The target was the nucleotide modification associated domain-containing protein from Amycolatopsis.

Target sequence: MTYPLYRTGTIAVVDGVSHAVSYAAGDNYVHFPQADGQRPTPHPRGELAGAVPVEMCERVFSVQVYASYRDHRVMVDTAFDNGTARVLEAEWDHEWATVNGFVQENSYEYYKNVDLRDLREYAERQNDLLFTRWRAARFARPVEGFPLHGGWPNGQAAVVTGRPRSGVLETEGGRVAEVSTRAEYLGSSCEVAGITLDGSVGIYYLGTDFERAEADGFRVDDALRWAKTVHVFDLARYHEMHRDLLFDQWRESRDSLAR

Starting binder sequence: MIKFNARQFNRAMLDYLKKLLPQPAINFILDFFDALPNQSKSVEIDIFPDEDDYLVVDVEATYEDDDGEERTESLTLKYKEK

Predicted starting complex, target first:
């Protein structure tokens, strides 16, 4: 029995309901699957078929599932009906992969079939496919001398609502997750704390190379985190990490039944 | 030529690209990769000089759409080296 909420691909949210869709970045339309030539059972929203203006969508994102297997980051490529998954070694440690029974399937990728119950920290990476359009429509690129805020101690009143999101949230489709918003800055993974109306962004360094963080201009703030204020156009790979709390519950229920 | 037959970028790939490309080009490539519609994708990146001393970056991604058909998306960037 597999985890019923496993998914990949491109998702659009309309009126709080998620849909599997096709969307190419920069397009003005999201392509909803056509109902199977029938009228007796309408799509849950009734009118969401074919090409839908992107502005009708609350979110459009691609999903990649990650987890920890034997304290090592893996990507969950496929979840099978028998409660196993095909996972891909995701830290580029090919020696570790070989020692742990992964099979090389091309020059760069090592795969293994594992029991889903051996996975921990099961999470969706939800790449925000509307972020680039949103920031281009809302902010000007900075001119020289554009002011930067220090850290991010109290910007909540000035932040743009709806982005970023964080905390334990009930999200679309009844999912429950611990959400953090992240991006890359100068190639390093960062948490995004807030985006102000002038395009300033508070970020926290998530790596462990603190000499690099200091060299890149991060400073330790009052919360003892390495913080920097940057511009929204400095960000790459804007996404949400959704640590799936329902997977943890599902896994534990399966462990009880396996007695 | 750099070929990434992978469903994710990792730090080692990014570090390699940083030796060849300015950060705005890297950001554009990463956003392009993240925008692709599924996890069964592979990416080929070819970086070469053209006749006018521009550095050409060709990115070609192949993925499987919802109907199981192979699709290809591509991106070409040009930079003048300094």
């Amino acid at each position: 029995m597999t985890y019923p909420l496993y998914r990949t691909g491109t998702i659009a949210v309309v009126d709080g309901v998620s849909h599997a869709v096709s969307y190419a970045a920069g397009d003005n339309y999201v392509h909803f699957p056509q109902a199977d030539g029938q009228r007796p059972t309408p799509h849950p929203r009734g009118e969401l078929a074919g090409a839908v203006p992107v502005e009708m969508c609350e979110r459009v994102f691609s999903v990649q599932v990650y987890a920890s297997y034997r304290d090592h980051r893996v990507m969950v490529d496929t979840a099978f009906d028998n409660g196993t998954a095909r996972v891909l070694e995701a830290e580029w440690d090919h020696e570790w992969a070989t020692v742990n029974g992964f099979v090389q399937e091309n020059s760069y990728e090592y795969y293994k079939n594992v029991d889903l119950r051996d996975l921990r920290e099961y999470a969706e990476r939800q790449n925000d496919l509307l972020f680039t359009r949103w920031r281009a429509a809302r902010f000007a690129r900075p001119v020289e001398g554009f002011p930067l805020h220090g850290g991010w101690p109290n910007g909540q009143a000035a932040v743009v609502t709806g982005r970023p999101r964080s905390g334990v949230l009930e999200t679309e489709g009844g999912r429950v997750a611990e959400v953090s918003t992240r991006a890359e800055y100068l190639g390093s993974s960062c948490e995004v704390a807030g985006i102000t109306l002038d395009g300033s962004v508070g970020i926290y360094y998530l790596g462990t190379d603190f000499e690099r963080a200091e060299a890149d201009g991060f400073r330790v703030d009052d919360a003892l985190r390495w913080a920097k204020t940057v511009h929204v156009f400095d960000l790459a790979r804007y996404h949400e990490m959704h640590r799936d709390l329902l997977f943890d519950q599902w896994r534990e229920s399966r462990d009880s039944l396996a007695r | 030529m750099i070929k990434f037959n992978a469903r994710q970028f990792n730090r080692a790939m990014l570090d390699y690209l940083k030796k060849l490309l300015p950060q705005p080009a890297i950001n554009f490539i990463l956003d392009f990769f993240d925008a692709l519609p599924n996890q069964s994708k592979s990416v080929e990146i070819d970086i070469f000089p053209d006749e006018d001393d521009y550095l050409v970056v060709d990115v070609e991604a192949t993925y499987e759409d919802d109907d199981g058909e192979e699709r290809t998306e591509s991106l070409t960037l040009k930079y003048k080296e300094k």

Nothing was measured in the lab, and every structure and effect described here is a computer prediction.

## Variant 1: positions 23 and 35

Mutating the binder's Gln23 to Met and Ala35 to Leu, both in helix 2, gave a variant that underperformed the starting design in silico. Neither design could be placed reliably on the target, so no contacts explained the effect of the added hydrophobicity. The starting design remained the baseline.

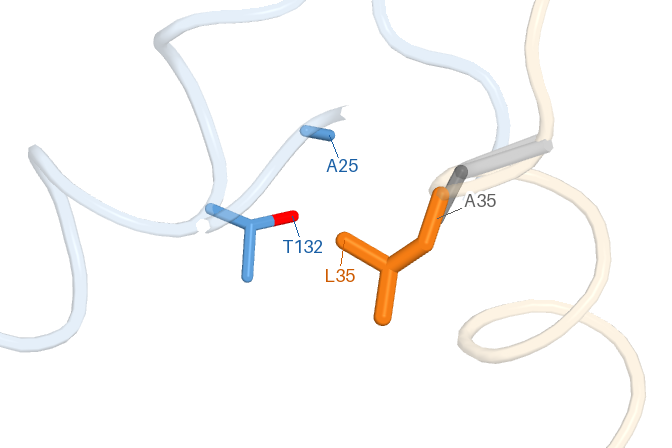
Ala35 to Leu with target Ala25 and Thr132, the old binder laid onto the new pose; in close-ups the old side chain is gray, the new one orange and target residues blue. Throughout, dashed lines are the polar contacts of just the one model drawn; some don't hold up in repeat predictions, and the text doesn't count them.

## Variant 2: position 8

The binder's loop residue Gln8 was mutated to Arg, and predicted affinity was higher. A credible binding mode emerged where there had been none, with Arg8 resting against target Leu88. Arginine's long hydrocarbon stem may have supplied packing beyond the reach of glutamine. This variant became the baseline.

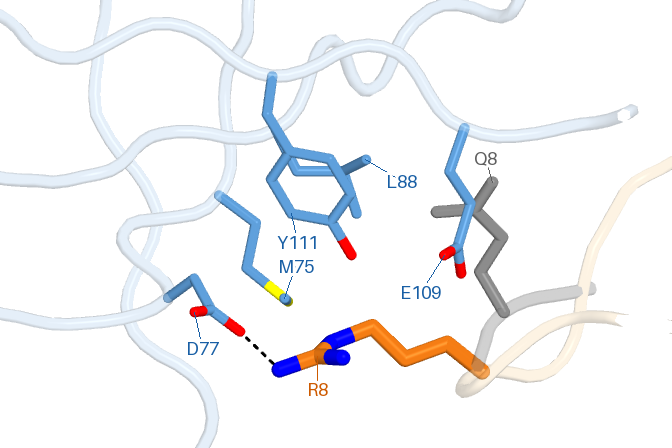
Gln8 to Arg with target Met75, Asp77, Leu88, Glu109 and Tyr111, the old binder laid onto the new pose.

## Variant 3: positions 12, 23 and 73

With Ala12 to Ile, Gln23 to Tyr and Glu73 to Val in the binder, the modelled interface deteriorated. In the baseline, Ala12 in helix 1 had touched target Tyr108, Gln23 had leaned on target Leu186, and Glu73 in strand 4 had grazed target Ala24. The variant had no dependable placement. Extra bulk at 12 or 23 may have been hard to accommodate, but the effects could not be separated. None was kept.

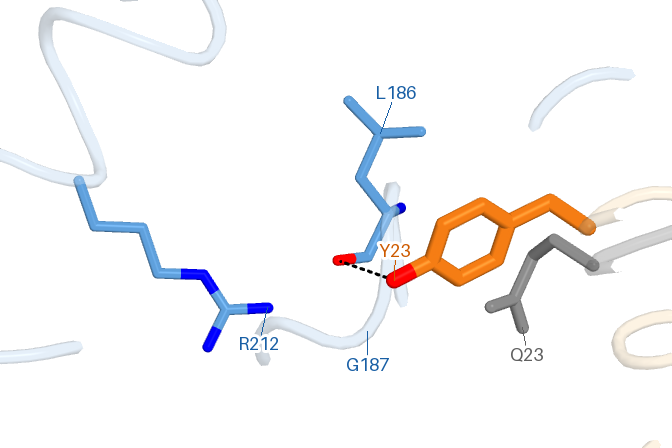
Gln23 to Tyr with target Leu186, Gly187 and Arg212.

## Variant 4: positions 10 and 67

The loop mutations Asn10 to Pro and Asp67 to Asn were strongly favored by the calculation. Asn10 had contacted target Trp92 and Tyr108, while Pro10 lay against Tyr108. Asp67 had brushed target Arg39, and Asn67 made no lasting contact.

The gains appeared nearby in the first loop. Binder Arg7 now packed against target Met75 and Asp77 and was no longer close to the positive target Arg86, while binder Arg8 hydrogen-bonded to the backbone of target Ala90. Proline restricts the backbone and may have held these arginines in a useful arrangement, although it was not tested alone. Both mutations entered the baseline.

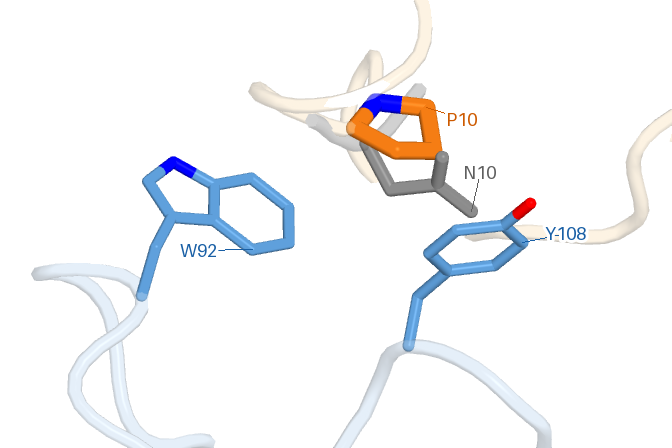
Asn10 to Pro with target Trp92 and Tyr108.

## Variant 5: positions 7 and 34

Changing the binder's Arg7 to Ile and Asp34 to Pro was expected to reduce affinity sharply. The model could no longer settle on a binding mode. Besides its packing, Arg7 had formed a salt bridge with target Asp77 and a backbone hydrogen bond to target Glu109. Asp34 in helix 2 had paired with target Arg125 and Arg237 and made a backbone hydrogen bond to target Ser62. Both charges were removed, and proline tends to disrupt helices, so either mutation could have been responsible. The baseline stood.

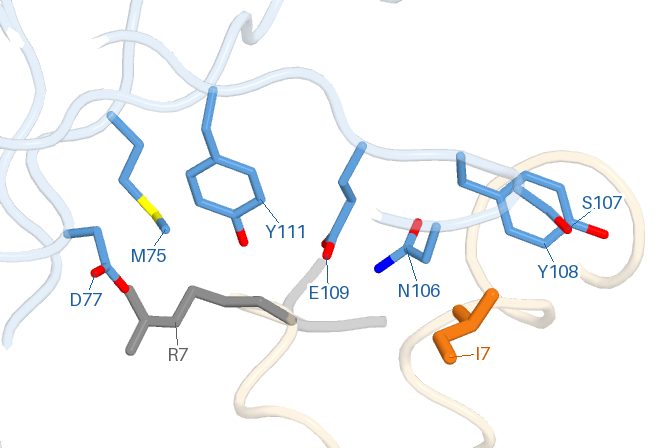
Arg7 to Ile with target Met75, Asp77, Asn106, Ser107, Tyr108, Glu109 and Tyr111, the variant laid onto the earlier design's pose.

## Variant 6: positions 4, 11 and 82

Predicted affinity was lower after mutating Phe4 to Met, Arg11 to Lys and Lys82 to Glu. Phe4 in the binder's first strand had packed against target Tyr108, which Met4 only skimmed. Lys11 in helix 1 preserved arginine's contact with target Trp92, and the terminal position 82 had no stable partner either way. Binder Arg8 also lost a backbone hydrogen bond to target Glu109, and binder Asp34 its packing against target Arg237. Losing the aromatic ring at position 4 was a plausible cause, though not an isolated one. The mutations were dropped.

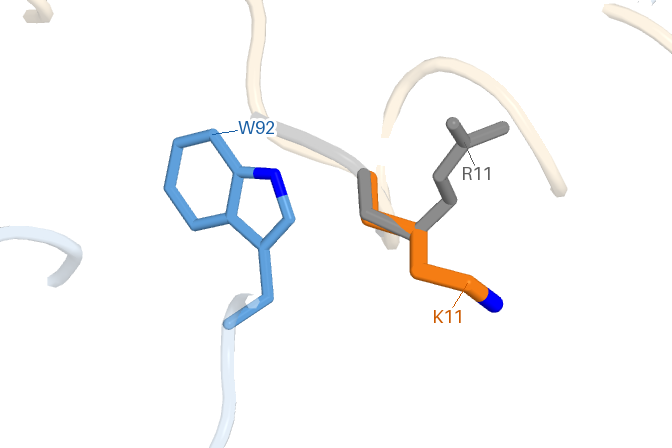
Arg11 to Lys with target Trp92.

## Variant 7: positions 5, 9 and 66

A binder carrying Asn5 to Met, Phe9 to Ile and Asp66 to Ser outperformed the baseline in silico. The mutated sites explained little. Before and after, position 5 in strand 1 only grazed target Asn106 and Tyr108, loop position 9 grazed target Trp92, and loop position 66 had no persistent contact.

Elsewhere, binder Arg7 gained a hydrogen bond to target Tyr111, despite again approaching Arg86, and binder Pro24 settled against target Pro147. Binder Arg8 gave up its contacts with target Leu88 and Glu109. The benefit was probably indirect, and all three mutations were carried forward together.

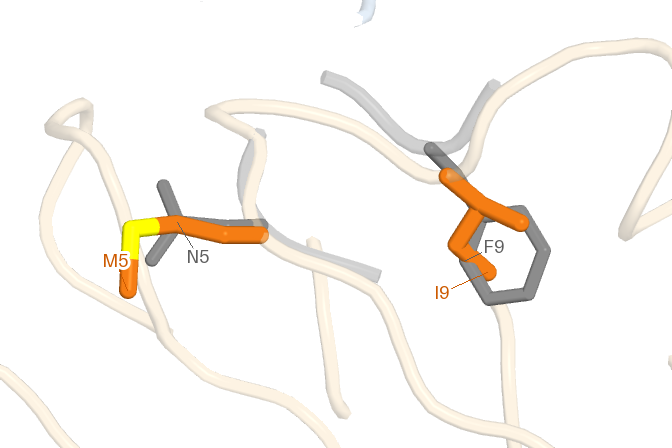
Asn5 to Met and Phe9 to Ile, with no target residue close enough to be drawn.

## Variant 8: positions 7, 73 and 82

The calculation disfavored the combination of Arg7 to Tyr, Glu73 to Asp and Lys82 to Tyr. Binder Tyr7 packed broadly against target Met75, Asp77, Leu88, Glu109 and Tyr111, but offered Asp77 a hydrogen bond in place of the salt bridge and lost the hydrogen bond to Tyr111. Binder positions 73 and 82 lost faint contacts with target Ala24 and Glu144, respectively. This suggested that wider packing could not replace the charge pair, though the other mutations may have contributed. The baseline was retained.

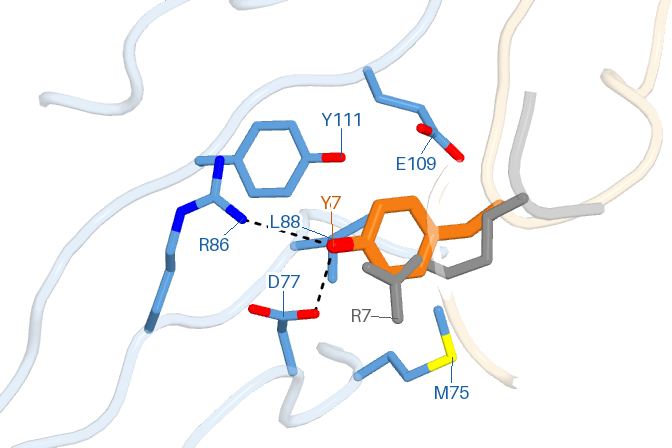
Arg7 to Tyr with target Met75, Asp77, Arg86, Leu88, Glu109 and Tyr111.

## Variant 9: position 23

Mutating binder Gln23 to Leu alone made the modelled interface deteriorate markedly. Leucine still touched target Leu186, but further along helix 2, Pro24 separated from target Phe146 and Pro147, and Phe28 from Phe146. The local contact did not explain this. Together with the Met and Tyr variants, it suggested that glutamine helped seat the helix in a way that more hydrophobic residues did not. Gln23 stayed.

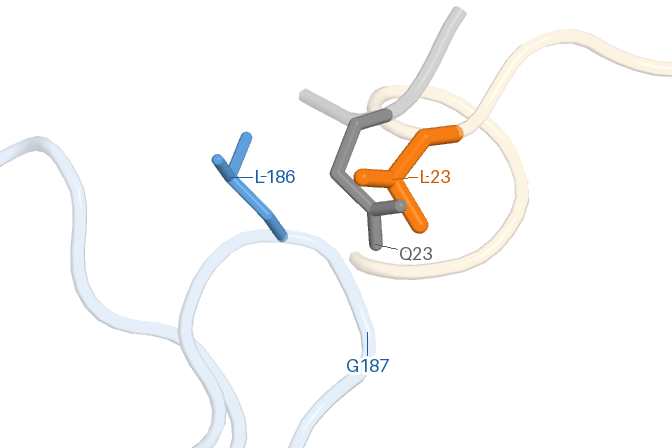
Gln23 to Leu with target Leu186 and Gly187.

## Variant 10: position 6

Ala6 to Val, in the binder's first strand, gave much lower predicted affinity. Valine pressed against target Tyr108 and Glu109, which alanine had only brushed, and binder Met5 gained a backbone hydrogen bond to target Asn106. However, binder Phe4 lost Tyr108, and binder Pro24 lost target Phe146 and Pro147. The branched side chain seemed to tighten one spot at the expense of the wider fit, and it was not adopted.

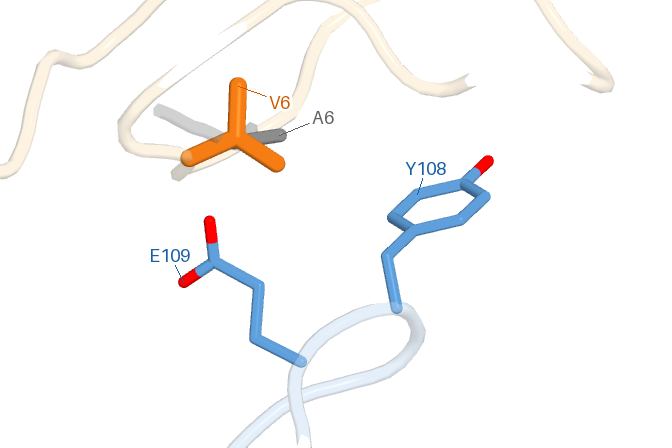
Ala6 to Val with target Tyr108 and Glu109.

## Variant 11: positions 25, 27 and 38

The binder with Ala25 to Lys, Asn27 to Gly and Asn38 to Thr underperformed in silico. In helix 2, Lys25 lost alanine's light touch on target Pro147, and Gly27 kept little of asparagine's contact with target Ala236. Thr38, in the following loop, stayed against target Gln64 and added a hydrogen bond to target Thr8. Meanwhile, binder Pro24 again left target Phe146 and Pro147, and binder Phe28 left Phe146. Glycine may have loosened the helix, but it was not tested separately. The baseline was unchanged.

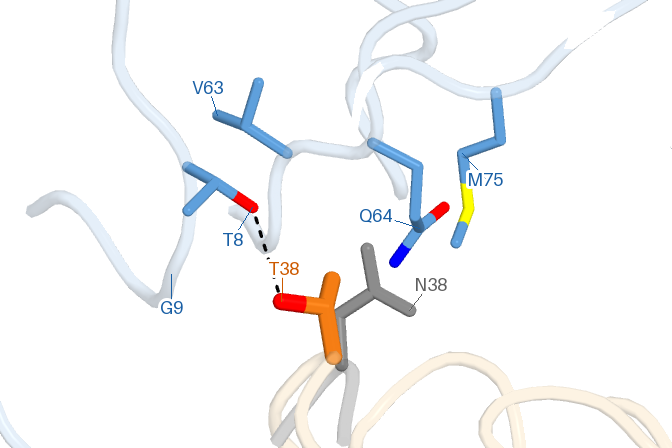
Asn38 to Thr with target Thr8, Gly9, Val63, Gln64 and Met75.

## Variant 12: positions 7, 30 and 73

Together, Arg7 to Trp, Leu30 to Asp and Glu73 to Tyr were strongly disfavored by the calculation. The binder shifted, and Trp7 kept none of arginine's interactions. Asp30 in helix 2 still touched target Arg237, as leucine had, but put a negative charge near target Glu184. Tyr73 packed more closely against target Ala24.

Binder Arg8 gained a salt bridge to target Glu109, and binder Ser66 hydrogen-bonded to target Ser22, but Arg8 left target Met75 and Trp92, and binder Phe4 left target Tyr108. The lost Arg7 charge pair and the new repulsion were both plausible causes. Nothing was carried forward.

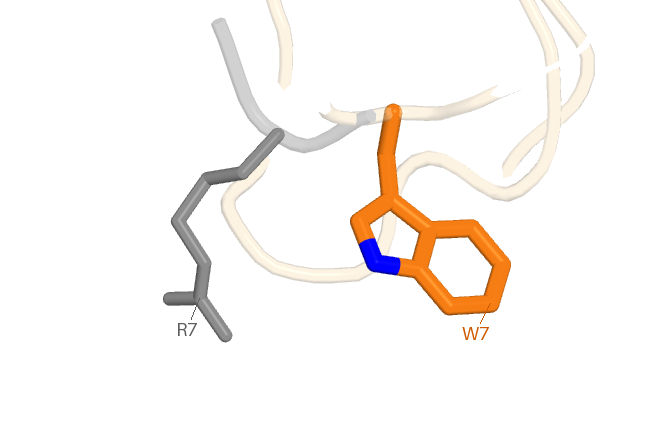
Arg7 to Trp, the old binder laid onto the new pose, with no target residue close enough to be drawn.

## Variant 13: positions 10 and 77

Pro10 to Thr combined with Leu77 to Trp was expected to reduce affinity greatly. Binder Thr10 retained the contacts with target Trp92 and Tyr108 that proline made in the baseline. In strand 4, binder Leu77 had nestled against target Pro147 and His149, whereas Trp77 found no stable partner. The binder moved, bringing its Glu73 onto target Ala24 but pulling its Phe4, Gln23 and Pro24 off target Tyr108, Leu186 and Phe146, respectively. Tryptophan may have been too large, or the loop too flexible without proline. Both mutations were discarded.

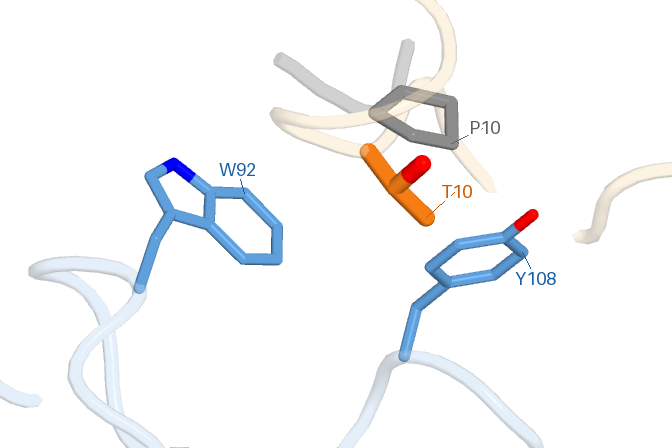
Pro10 to Thr with target Trp92 and Tyr108.

## Variant 14: positions 8 and 31

After Arg8 to Ser and Asp31 to Gln in the binder, predicted affinity was far lower. No reliable binding mode remained. Arg8 had lain against target Met75, Ala90 and Trp92 and hydrogen-bonded to the Ala90 backbone, a reach serine could not match. Asp31 in helix 2 had formed a salt bridge with target Arg135 and a hydrogen bond to the backbone of target Arg237, and neutral glutamine could not supply that charge pair. Either loss may have been decisive, and the baseline was kept.

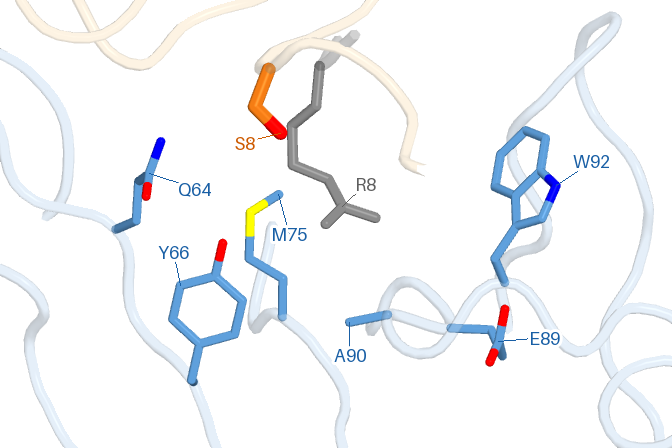
Arg8 to Ser with target Gln64, Tyr66, Met75, Glu89, Ala90 and Trp92.

## Final design and the target's preferences

Variant 7 was the best overall. It carried Asn5 to Met, Gln8 to Arg, Phe9 to Ile, Asn10 to Pro, Asp66 to Ser and Asp67 to Asn, and far outperformed the starting design in silico, with a confidently modelled interface.

Final binder sequence: MIKFMARRIPRAMLDYLKKLLPQPAINFILDFFDALPNQSKSVEIDIFPDEDDYLVVDVEATYEDSNGEERTESLTLKYKEK

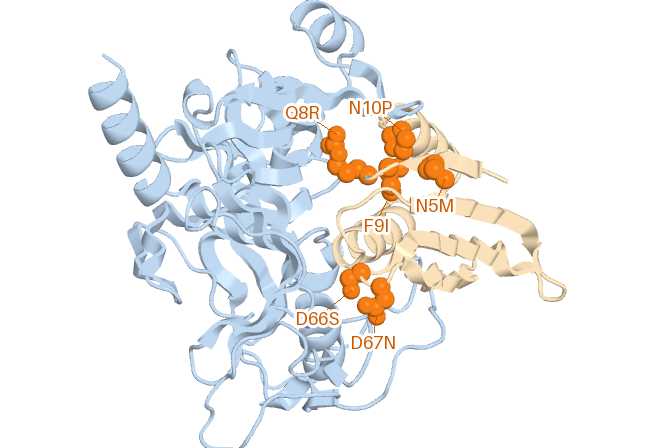
The whole final complex, with the target pale blue, the binder pale orange and side chains that differ from the start as orange spheres.

Near the binder's N-terminus, the predictions favored long, positive side chains: Arg7 paired with target Asp77, and Arg8 lay along target Met75, Ala90 and Trp92. Around them, they favored aromatic Phe4 against target Tyr108, small Ala6, and rigid Pro10 against Trp92 and Tyr108.

In helix 2, they favored polar Gln23 beside target Leu186, uncharged Leu30 near target Glu184, and acidic Asp31 and Asp34 facing target Arg135 and Arg237. The target loop from Phe146 to His149 was covered by the binder's hydrophobic Pro24, Phe28, Tyr54, Leu77 and Tyr79, with a backbone hydrogen bond from binder Lys78 to target Leu148.

The calculations argued most directly against valine at binder position 6 and leucine at 23. Evidence from combined mutations also counted against removing the charges at 7, 8, 31 or 34, putting proline or glycine within helix 2, or enlarging Leu77. Added local contacts were not favored when they came at the cost of packing against target Tyr108, Phe146 and Pro147.